Fitting a nanobody to a DUF882 domain-containing protein

A site that mixes charged and hydrophobic side chains poses a chemical problem: a binder must cover the nonpolar surface while compensating any charges it removes from water. The target here, a DUF882 domain-containing protein from a marine sediment metagenome, presents such a site, with arginine, lysine and aspartate set among isoleucines and tyrosines. All structures and binding effects described here are inferred by computation, not observed.

Target sequence: MTEEQYKGLSNFGWNERDIKGRLLRDQIDRISNHFIKRLDLAITDAKQYHGRREGQFIVYDFTLDRHNPDGYHPRGRAADGAFRGLGFLESYIIIDRWRLGGFGIYPHTQPDRIIHIDNRGSFRASRWVRTKTEYKYDPIFFYEQLVFNRLLSD

Starting nanobody: QVQLQESGGGLVQAGGSLRLSCTTSGLTSSIKVISWFRQAPGEEREFVGAIDLPLGDPDYADSVKGRFTISRDNAKNTFYLQMNSLKTEDTAVYYCAAFGLDWNTYVPPEFYWGQGTQVTVSS

Backbone model:
Amino acid sequence: MTEEQYKGLSNFGWNERDIKGRLLRDQIDRISNHFIKRLDLAITDAKQYHGRREGQFIVYDFTLDRHNPDGYHPRGRAADGAFRGLGFLESYIIIDRWRLGGFGIYPHTQPDRIIHIDNRGSFRASRWVRTKTEYKYDPIFFYEQLVFNRLLSD
Amino acid sequence: QVQLQESGGGLVQAGGSLRLSCTTSGLTSSIKVISWFRQAPGEEREFVGAIDLPLGDPDYADSVKGRFTISRDNAKNTFYLQMNSLKTEDTAVYYCAAFGLDWNTYVPPEFYWGQGTQVTVSS
Repeated sequence: MTEEQYKGLSNFGWNERDIKGRLLRDQIDRISNHFIKRLDLAITDAKQYHGRREGQFIVYDFTLDRHNPDGYHPRGRAADGAFRGLGFLESYIIIDRWRLGGFGIYPHTQPDRIIHIDNRGSFRASRWVRTKTEYKYDPIFFYEQLVFNRLLSD
Repeated sequence: QVQLQESGGGLVQAGGSLRLSCTTSGLTSSIKVISWFRQAPGEEREFVGAIDLPLGDPDYADSVKGRFTISRDNAKNTFYLQMNSLKTEDTAVYYCAAFGLDWNTYVPPEFYWGQGTQVTVSS
């Protein structure tokens, strides 16, 4: 994406940093404009769902970590992070509404409730739970973990 | 009230080693990451590496992988940056930083920065 496109985002400031302190604007040339614009709209939706003070998306990674084997992060089509004030179920409802194709939850990262979001095509849509050791794609287990981890939140 | 103080900087020959320390006080459970950054004159701060709390998993910039190691001494509330095989391009002021996030407040995420320590690598 371009600098002008980045400055047009509603929920990512020019000095926005990820959780490690890395500047998001230094990744502009690697971030997909289509992906981040849809994520930006999802963040606006999240903020309206809980009021303007909650629903901010805290970035853990866009393009810089090497922990994802599916390759969407290096292409700027994925983000890891968490919606502030939202549990896994609430985050899923918002992300699914915006038809972002990939959605993974990472319950072993409690209390942070880290999720993965990507824009894979709708025929490639995928939902998973990342345990400490493996990926689990069982839909019943996925929905159980959405609800269980919501109930564990204070 | 989170405070960070770097130490251990100095002059070292290329190929040499140096260990920086980051002494911390006032860390709360909302602190998720301790990071190391560096800044050469006229440049912006560059990410060097980070250690995730409480899991202790380190991560490094590509330019320092295999040469630099982050470690922690919980008894001393101190984080270390061990720098080996130093190059002249490693010359910079090195900063440690803490990332604070409270999941239950509307306060924006904050970074707490140390004052920095100078590292000079001579050829």

Numbering runs sequentially along each chain, without an antibody scheme. Mutations are always in the binder, and each design is compared with the template, the best design so far.

Design 1 combines p.Ser35Trp, p.Ala50Asp and p.Tyr106Trp and is predicted to be damaging. In the template, binder Ser35 hydrogen-bonds to the backbone of target Lys20, binder Ala50 rests against that lysine, and binder Tyr106 hydrogen-bonds to target Glu54. Tryptophan may be too large to replace the serine, but the variant cannot be placed reliably.

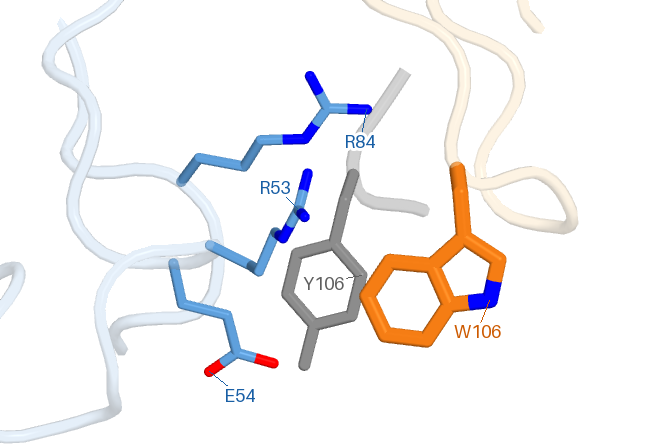
p.Tyr106Trp overlaid on the template's pose, with the old side chain gray, the new one orange, and target Arg53, Glu54 and Arg84 blue. In every panel, a dashed line is a polar contact in that particular model; the text goes by what most predictions agree on, which may be fewer bonds.

Design 2, with p.Ser35Asn, p.Phe99Leu and p.Leu101Thr, is computed to be unfavorable. In the template's CDR3 loop, Phe99 and Leu101 cover target Ile19 and Ile58, respectively. Smaller replacements could leave these isoleucines exposed, although no dependable model shows which mutation matters.

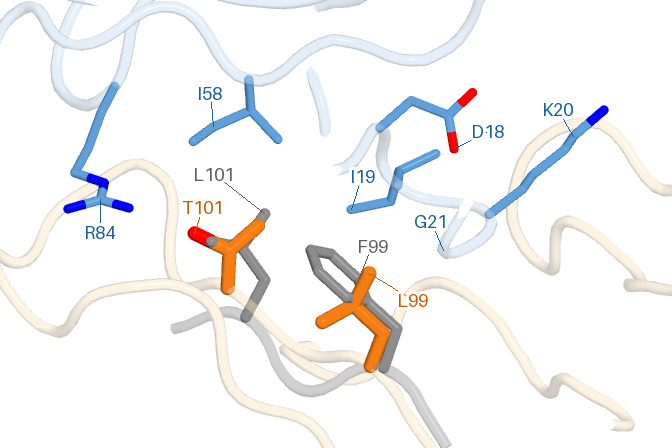
p.Phe99Leu and p.Leu101Thr near target Ile19, Lys20, Ile58 and Arg84.

Design 3 introduces p.Lys32Tyr, p.Phe99Met and p.Tyr106Ser and is predicted to destabilize the complex. Its geometry is uncertain, but tyrosine cannot reproduce the salt bridge from binder Lys32 to target Asp112. The aromatic rings that meet target Ile19 and Arg53 also disappear.

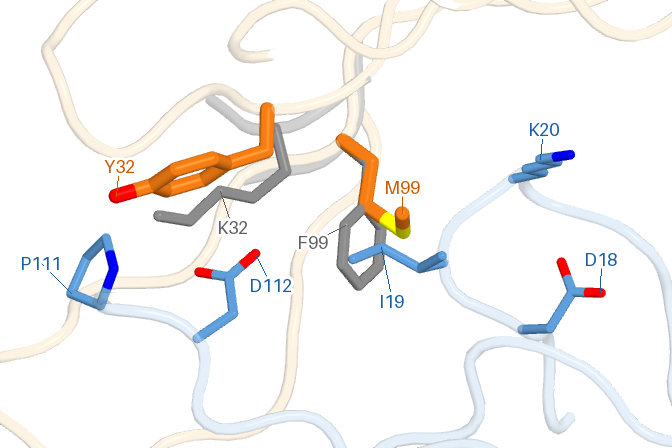
p.Lys32Tyr and p.Phe99Met overlaid on the template's pose, near target Ile19 and Asp112.

Design 4 carries p.Ala50Met, p.Asp59Asn and p.Asp102Gly and is predicted to be damaging. In the template, binder Asp59 pairs with target Lys20 and Arg22. Asparagine removes that charge, and methionine may crowd the same lysine. With no clear binding mode, both remain possible causes.

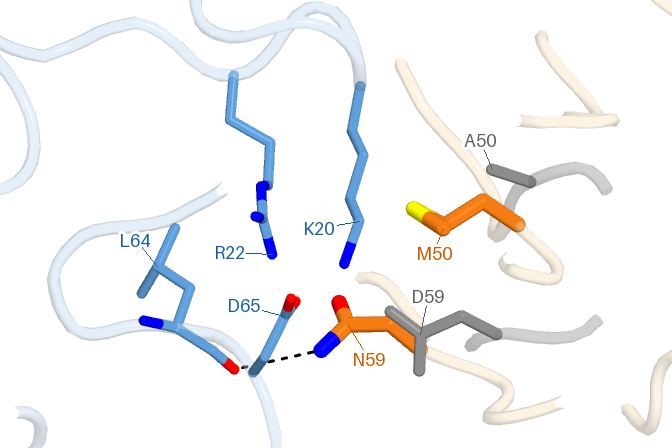
p.Asp59Asn and p.Ala50Met near target Lys20, Arg22, Leu64 and Asp65.

Design 5, p.Leu101Ser alone, is computed to be unfavorable. The variant has no well-defined placement, but a small polar serine probably cannot replace leucine's hydrophobic contact with target Ile58, which seems to matter in this template.

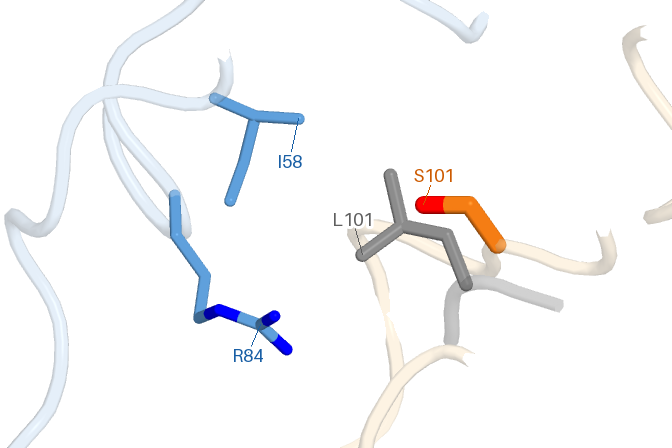
p.Leu101Ser beside target Ile58 and Arg84.

In design 6, p.Lys32Leu is predicted to destabilize the complex. This CDR1 lysine lies against target Ile19 and pairs with target Asp112. Leucine offers hydrocarbon without charge, so the missing salt bridge is a likely cause, though the new contacts are unresolved.

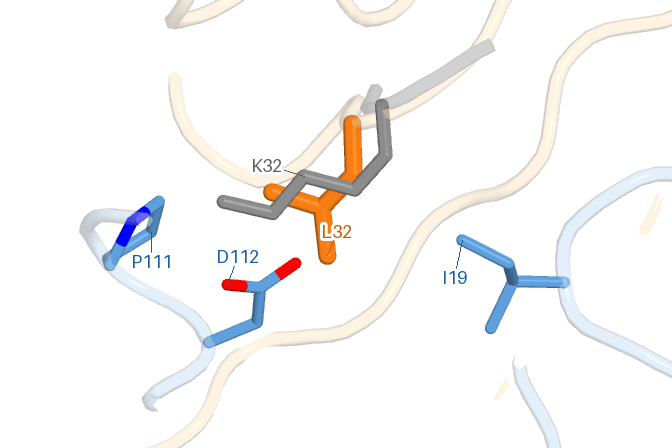
p.Lys32Leu beside target Ile19, Pro111 and Asp112.

Design 7 makes p.Val33Ala and is predicted to be advantageous. Valine in CDR1 touches target Ile19 and Lys20, whereas alanine keeps only the isoleucine. Meanwhile, binder Pro54 in CDR2 gains contact with target Thr109, Asp112 and Ile114. Trimming one side chain may let a neighboring loop settle closer. This design becomes the template.

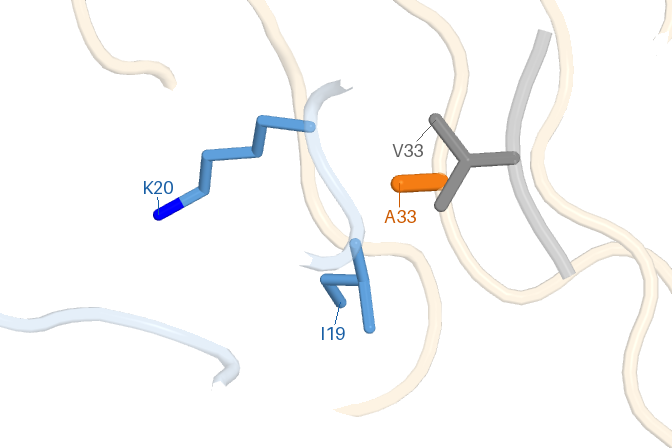
p.Val33Ala beside target Ile19 and Lys20.

Design 8 adds p.Leu55Phe, p.Asp57Ser and p.Trp103His and is computed to be unfavorable. In the template, binder Leu55 meets target Tyr106 and Ile114, binder Asp57 pairs with target Arg66, and binder Trp103 spreads across target Ile58, Arg84 and Asp112. Losing a charge and a broad ring could both hurt, but no reliable structure emerges.

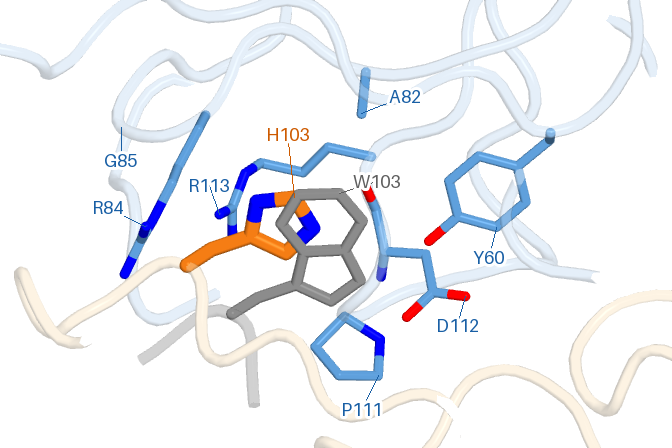
p.Trp103His near target Ala82, Arg84, Pro111 and Asp112.

Design 9, with p.Asp52Trp, p.Leu55Tyr and p.Tyr106Gln, is predicted to be severely damaging. It gives up the salt bridge from binder Asp52 to target Arg66 and puts two bulky rings into CDR2. Crowding is plausible, though the variant's position is undetermined.

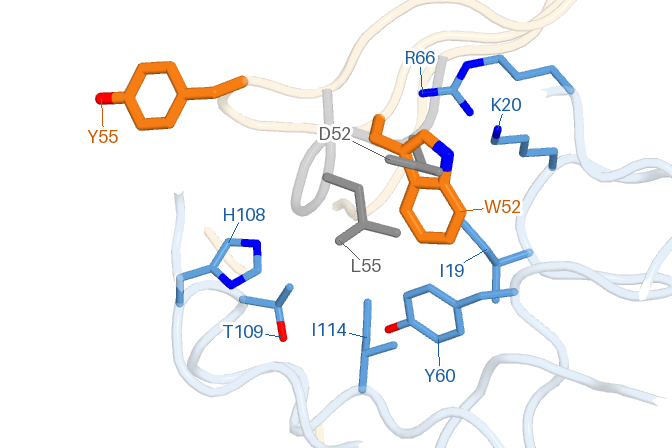
p.Asp52Trp and p.Leu55Tyr near target Tyr60, Arg66 and Ile114.

Design 10 combines p.Pro54Ala, p.Pro58Ile and p.Asp102Ser and is predicted to stabilize the complex. Binder Ile58 and Ser102 form backbone hydrogen bonds to target Arg66 and Arg84, respectively, which their predecessors only graze. Binder Ala54 loses most of proline's contacts, and binder Asp57 loses its salt bridge, while framework Glu44 gains one with target Arg25. Removing prolines may let CDR2 adjust, but no single mutation can take the credit. All three enter the template.

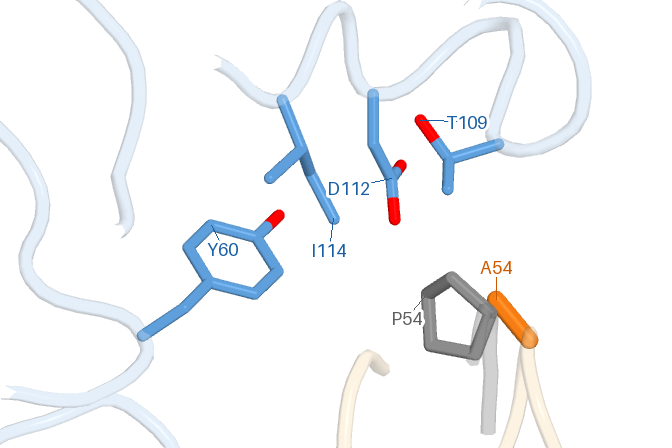
p.Pro54Ala near target Tyr60, Thr109, Asp112 and Ile114.

In design 11, p.Thr105Val is predicted to be tolerated. Swapping a hydroxyl for a methyl in CDR3 removes a hydrogen bond to target Glu54 but preserves contact with target Arg53 and Arg84, and a backbone hydrogen bond to the latter appears. These changes may cancel. The template is unchanged.

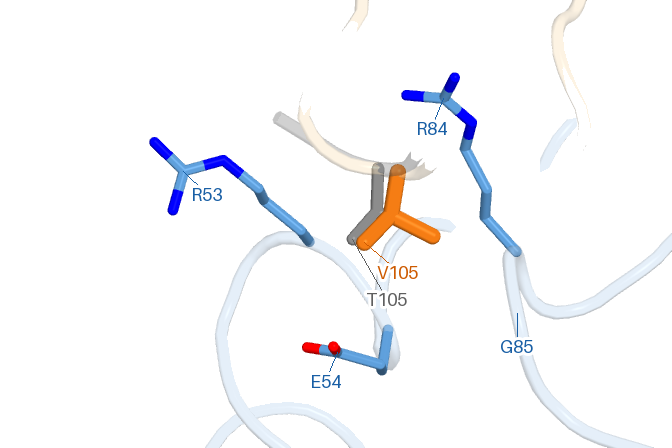
p.Thr105Val beside target Arg53, Glu54 and Arg84.

Design 12 carries p.Ala54Trp, p.Asp59Gln and p.Leu101Gln and is computed to be strongly unfavorable. Neutral glutamine cannot keep the salt bridges from binder Asp59 to target Lys20, Arg22 and Arg66. Added bulk near target Asp112 and polarity near target Ile58 may also contribute, but the complex cannot be modelled with confidence.

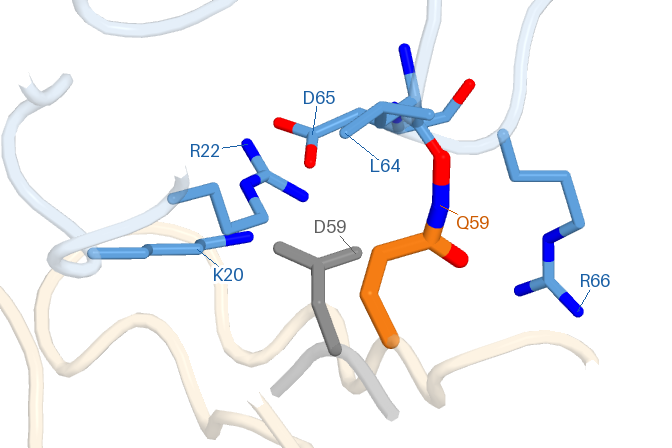
p.Asp59Gln near target Lys20, Arg22 and Arg66.

Design 13 introduces p.Asp52Val, p.Gly100Trp and p.Thr105Val and is computed to be favorable. Binder Val52 nestles against target Ile19, Lys20 and Tyr60, which aspartate only brushes. Binder position 100 makes no lasting target contact before or after, and binder Val105 behaves as in design 11, where it is neutral alone. Better nonpolar packing may outweigh the lost salt bridges to target Arg22 and Arg25, although an indirect effect of the tryptophan remains possible. This becomes the template.

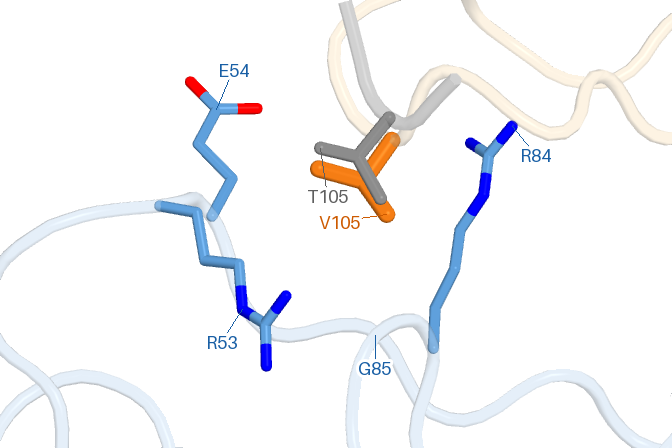
p.Thr105Val with target Arg53, Glu54, Arg84 and Gly85.

Design 14 repeats p.Leu101Ser, which is now predicted to be tolerated. Serine gives up leucine's packing against target Ile58 and Arg84 but hydrogen-bonds to the arginine, perhaps in compensation. The contrast with design 5 suggests that a mutation's cost depends on the surrounding sequence. The template keeps leucine.

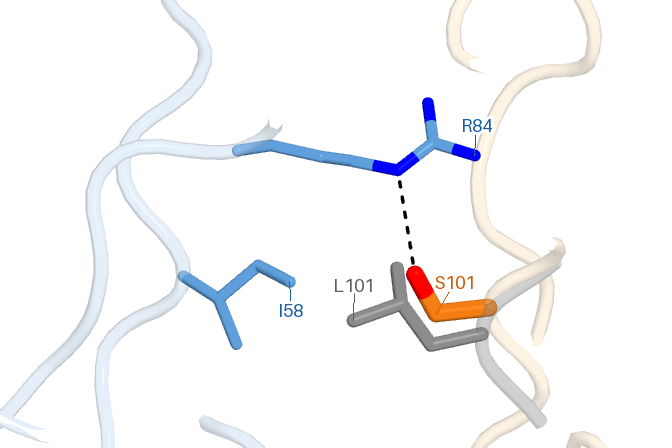
p.Leu101Ser with target Ile58 and Arg84.

Design 15, with p.Ile58Tyr, p.Val105Phe and p.Pro109Trp, is predicted to destabilize the complex. Binder Trp109 reaches target Ile58, but binder Tyr58 finds no steady partner, and binder Phe105 loses valine's close fit and backbone hydrogen bond to target Arg84. A ring may be too large where threonine and valine both fit.

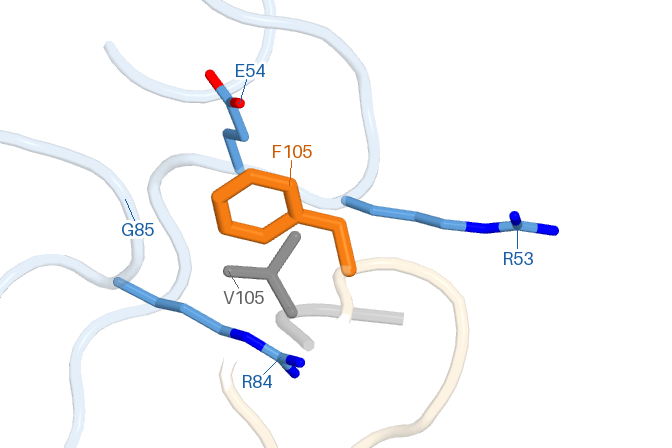
p.Val105Phe beside target Arg53, Glu54 and Arg84.

Design 16 combines p.Ala50Tyr, p.Ala54Pro and p.Phe99Ile and is predicted to be severely damaging. In the template, binder Ala50 adjoins target Lys20, and binder Phe99 spans target Ile19 and Ile58. Tyrosine may overfill one space while isoleucine underfills the other, but there is no trustworthy arrangement to inspect.

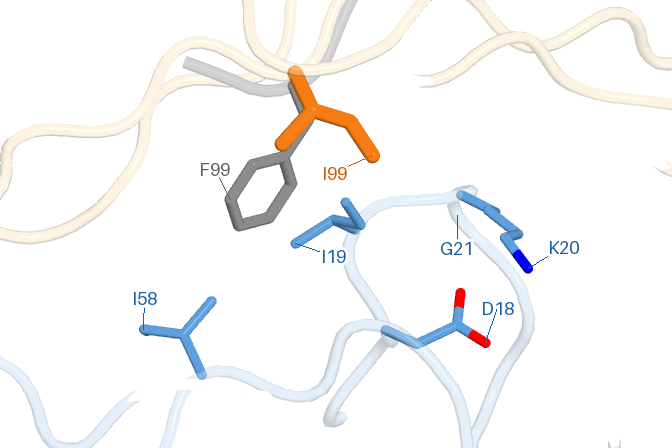
p.Phe99Ile overlaid on the template's pose, near target Ile19 and Ile58.

Design 17 makes p.Asp59Ser, p.Asn104Tyr and p.Pro109Ala and is computed to be unfavorable. Binder Ser59 hydrogen-bonds to target Lys20, whereas aspartate forms salt bridges to both that lysine and target Arg66. Binder position 104 also loses its backbone hydrogen bond to target Arg84. A new pairing of binder Asp57 with the lysine apparently falls short, perhaps because it brings this acid near target Asp65.

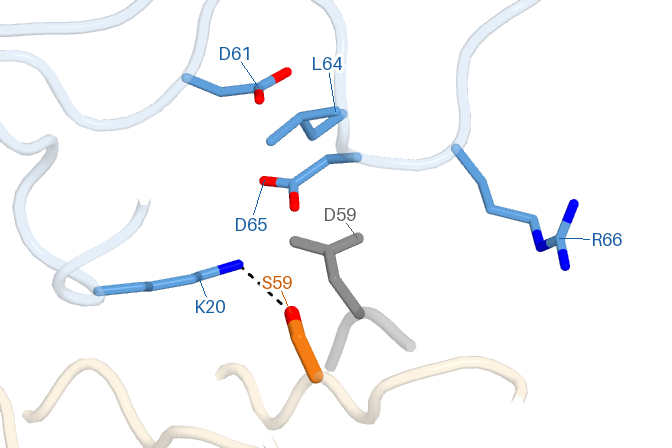
p.Asp59Ser near target Lys20, Asp65 and Arg66.

In design 18, p.Phe111Trp is predicted to be tolerated. The larger CDR3 ring retains contact with target Lys20 and Gly21 and adds target Ile19. The contacts do not explain why this brings no gain, and the template keeps phenylalanine.

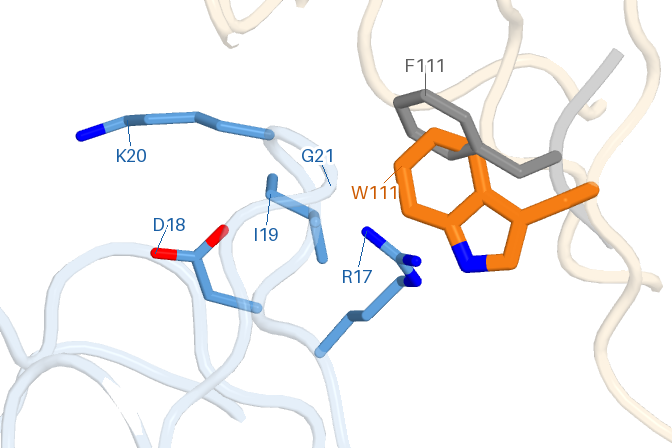
p.Phe111Trp beside target Ile19, Lys20 and Gly21.

The best design overall is design 13, carrying p.Val33Ala, p.Asp52Val, p.Pro54Ala, p.Pro58Ile, p.Gly100Trp, p.Asp102Ser and p.Thr105Val. It is computed to be far more favorable than the starting nanobody, with moderate confidence in its modelled interface.

Final sequence: QVQLQESGGGLVQAGGSLRLSCTTSGLTSSIKAISWFRQAPGEEREFVGAIVLALGDIDYADSVKGRFTISRDNAKNTFYLQMNSLKTEDTAVYYCAAFWLSWNVYVPPEFYWGQGTQVTVSS

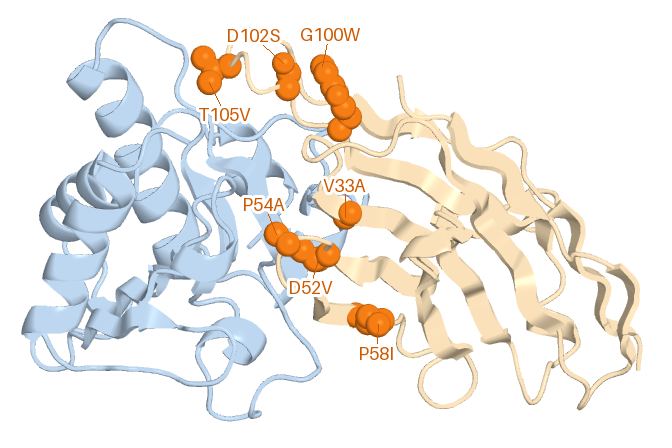
The final complex, with the target pale blue, the binder pale orange and side chains that differ from the start as orange spheres.

Against this target, the predictions favor complementary charges around a snug nonpolar patch. Binder Lys32 supplies a positive charge for target Asp112, while binder Asp57 and Asp59 meet the basic patch of target Lys20 and Arg66, although these acids are changed only in combinations. Around target Ile19 and Lys20, the preferred binder residues are compact Ala33, Ser35, Ala50 and Val52, together with aromatic rings at 99 and 111. Binder Leu55 covers target Tyr106 and Ile114.

The predictions also favor a CDR3 that holds target Arg84 through backbone hydrogen bonds from binder positions 102, 104, 105 and 107, with valine or threonine at 105. Leucine is the safer choice at binder position 101, where tolerance of serine depends on context. They argue against neutralizing the paired charges and, more tentatively because the mutations come in groups, against bulky side chains at binder positions 35, 50, 52, 54 and 105.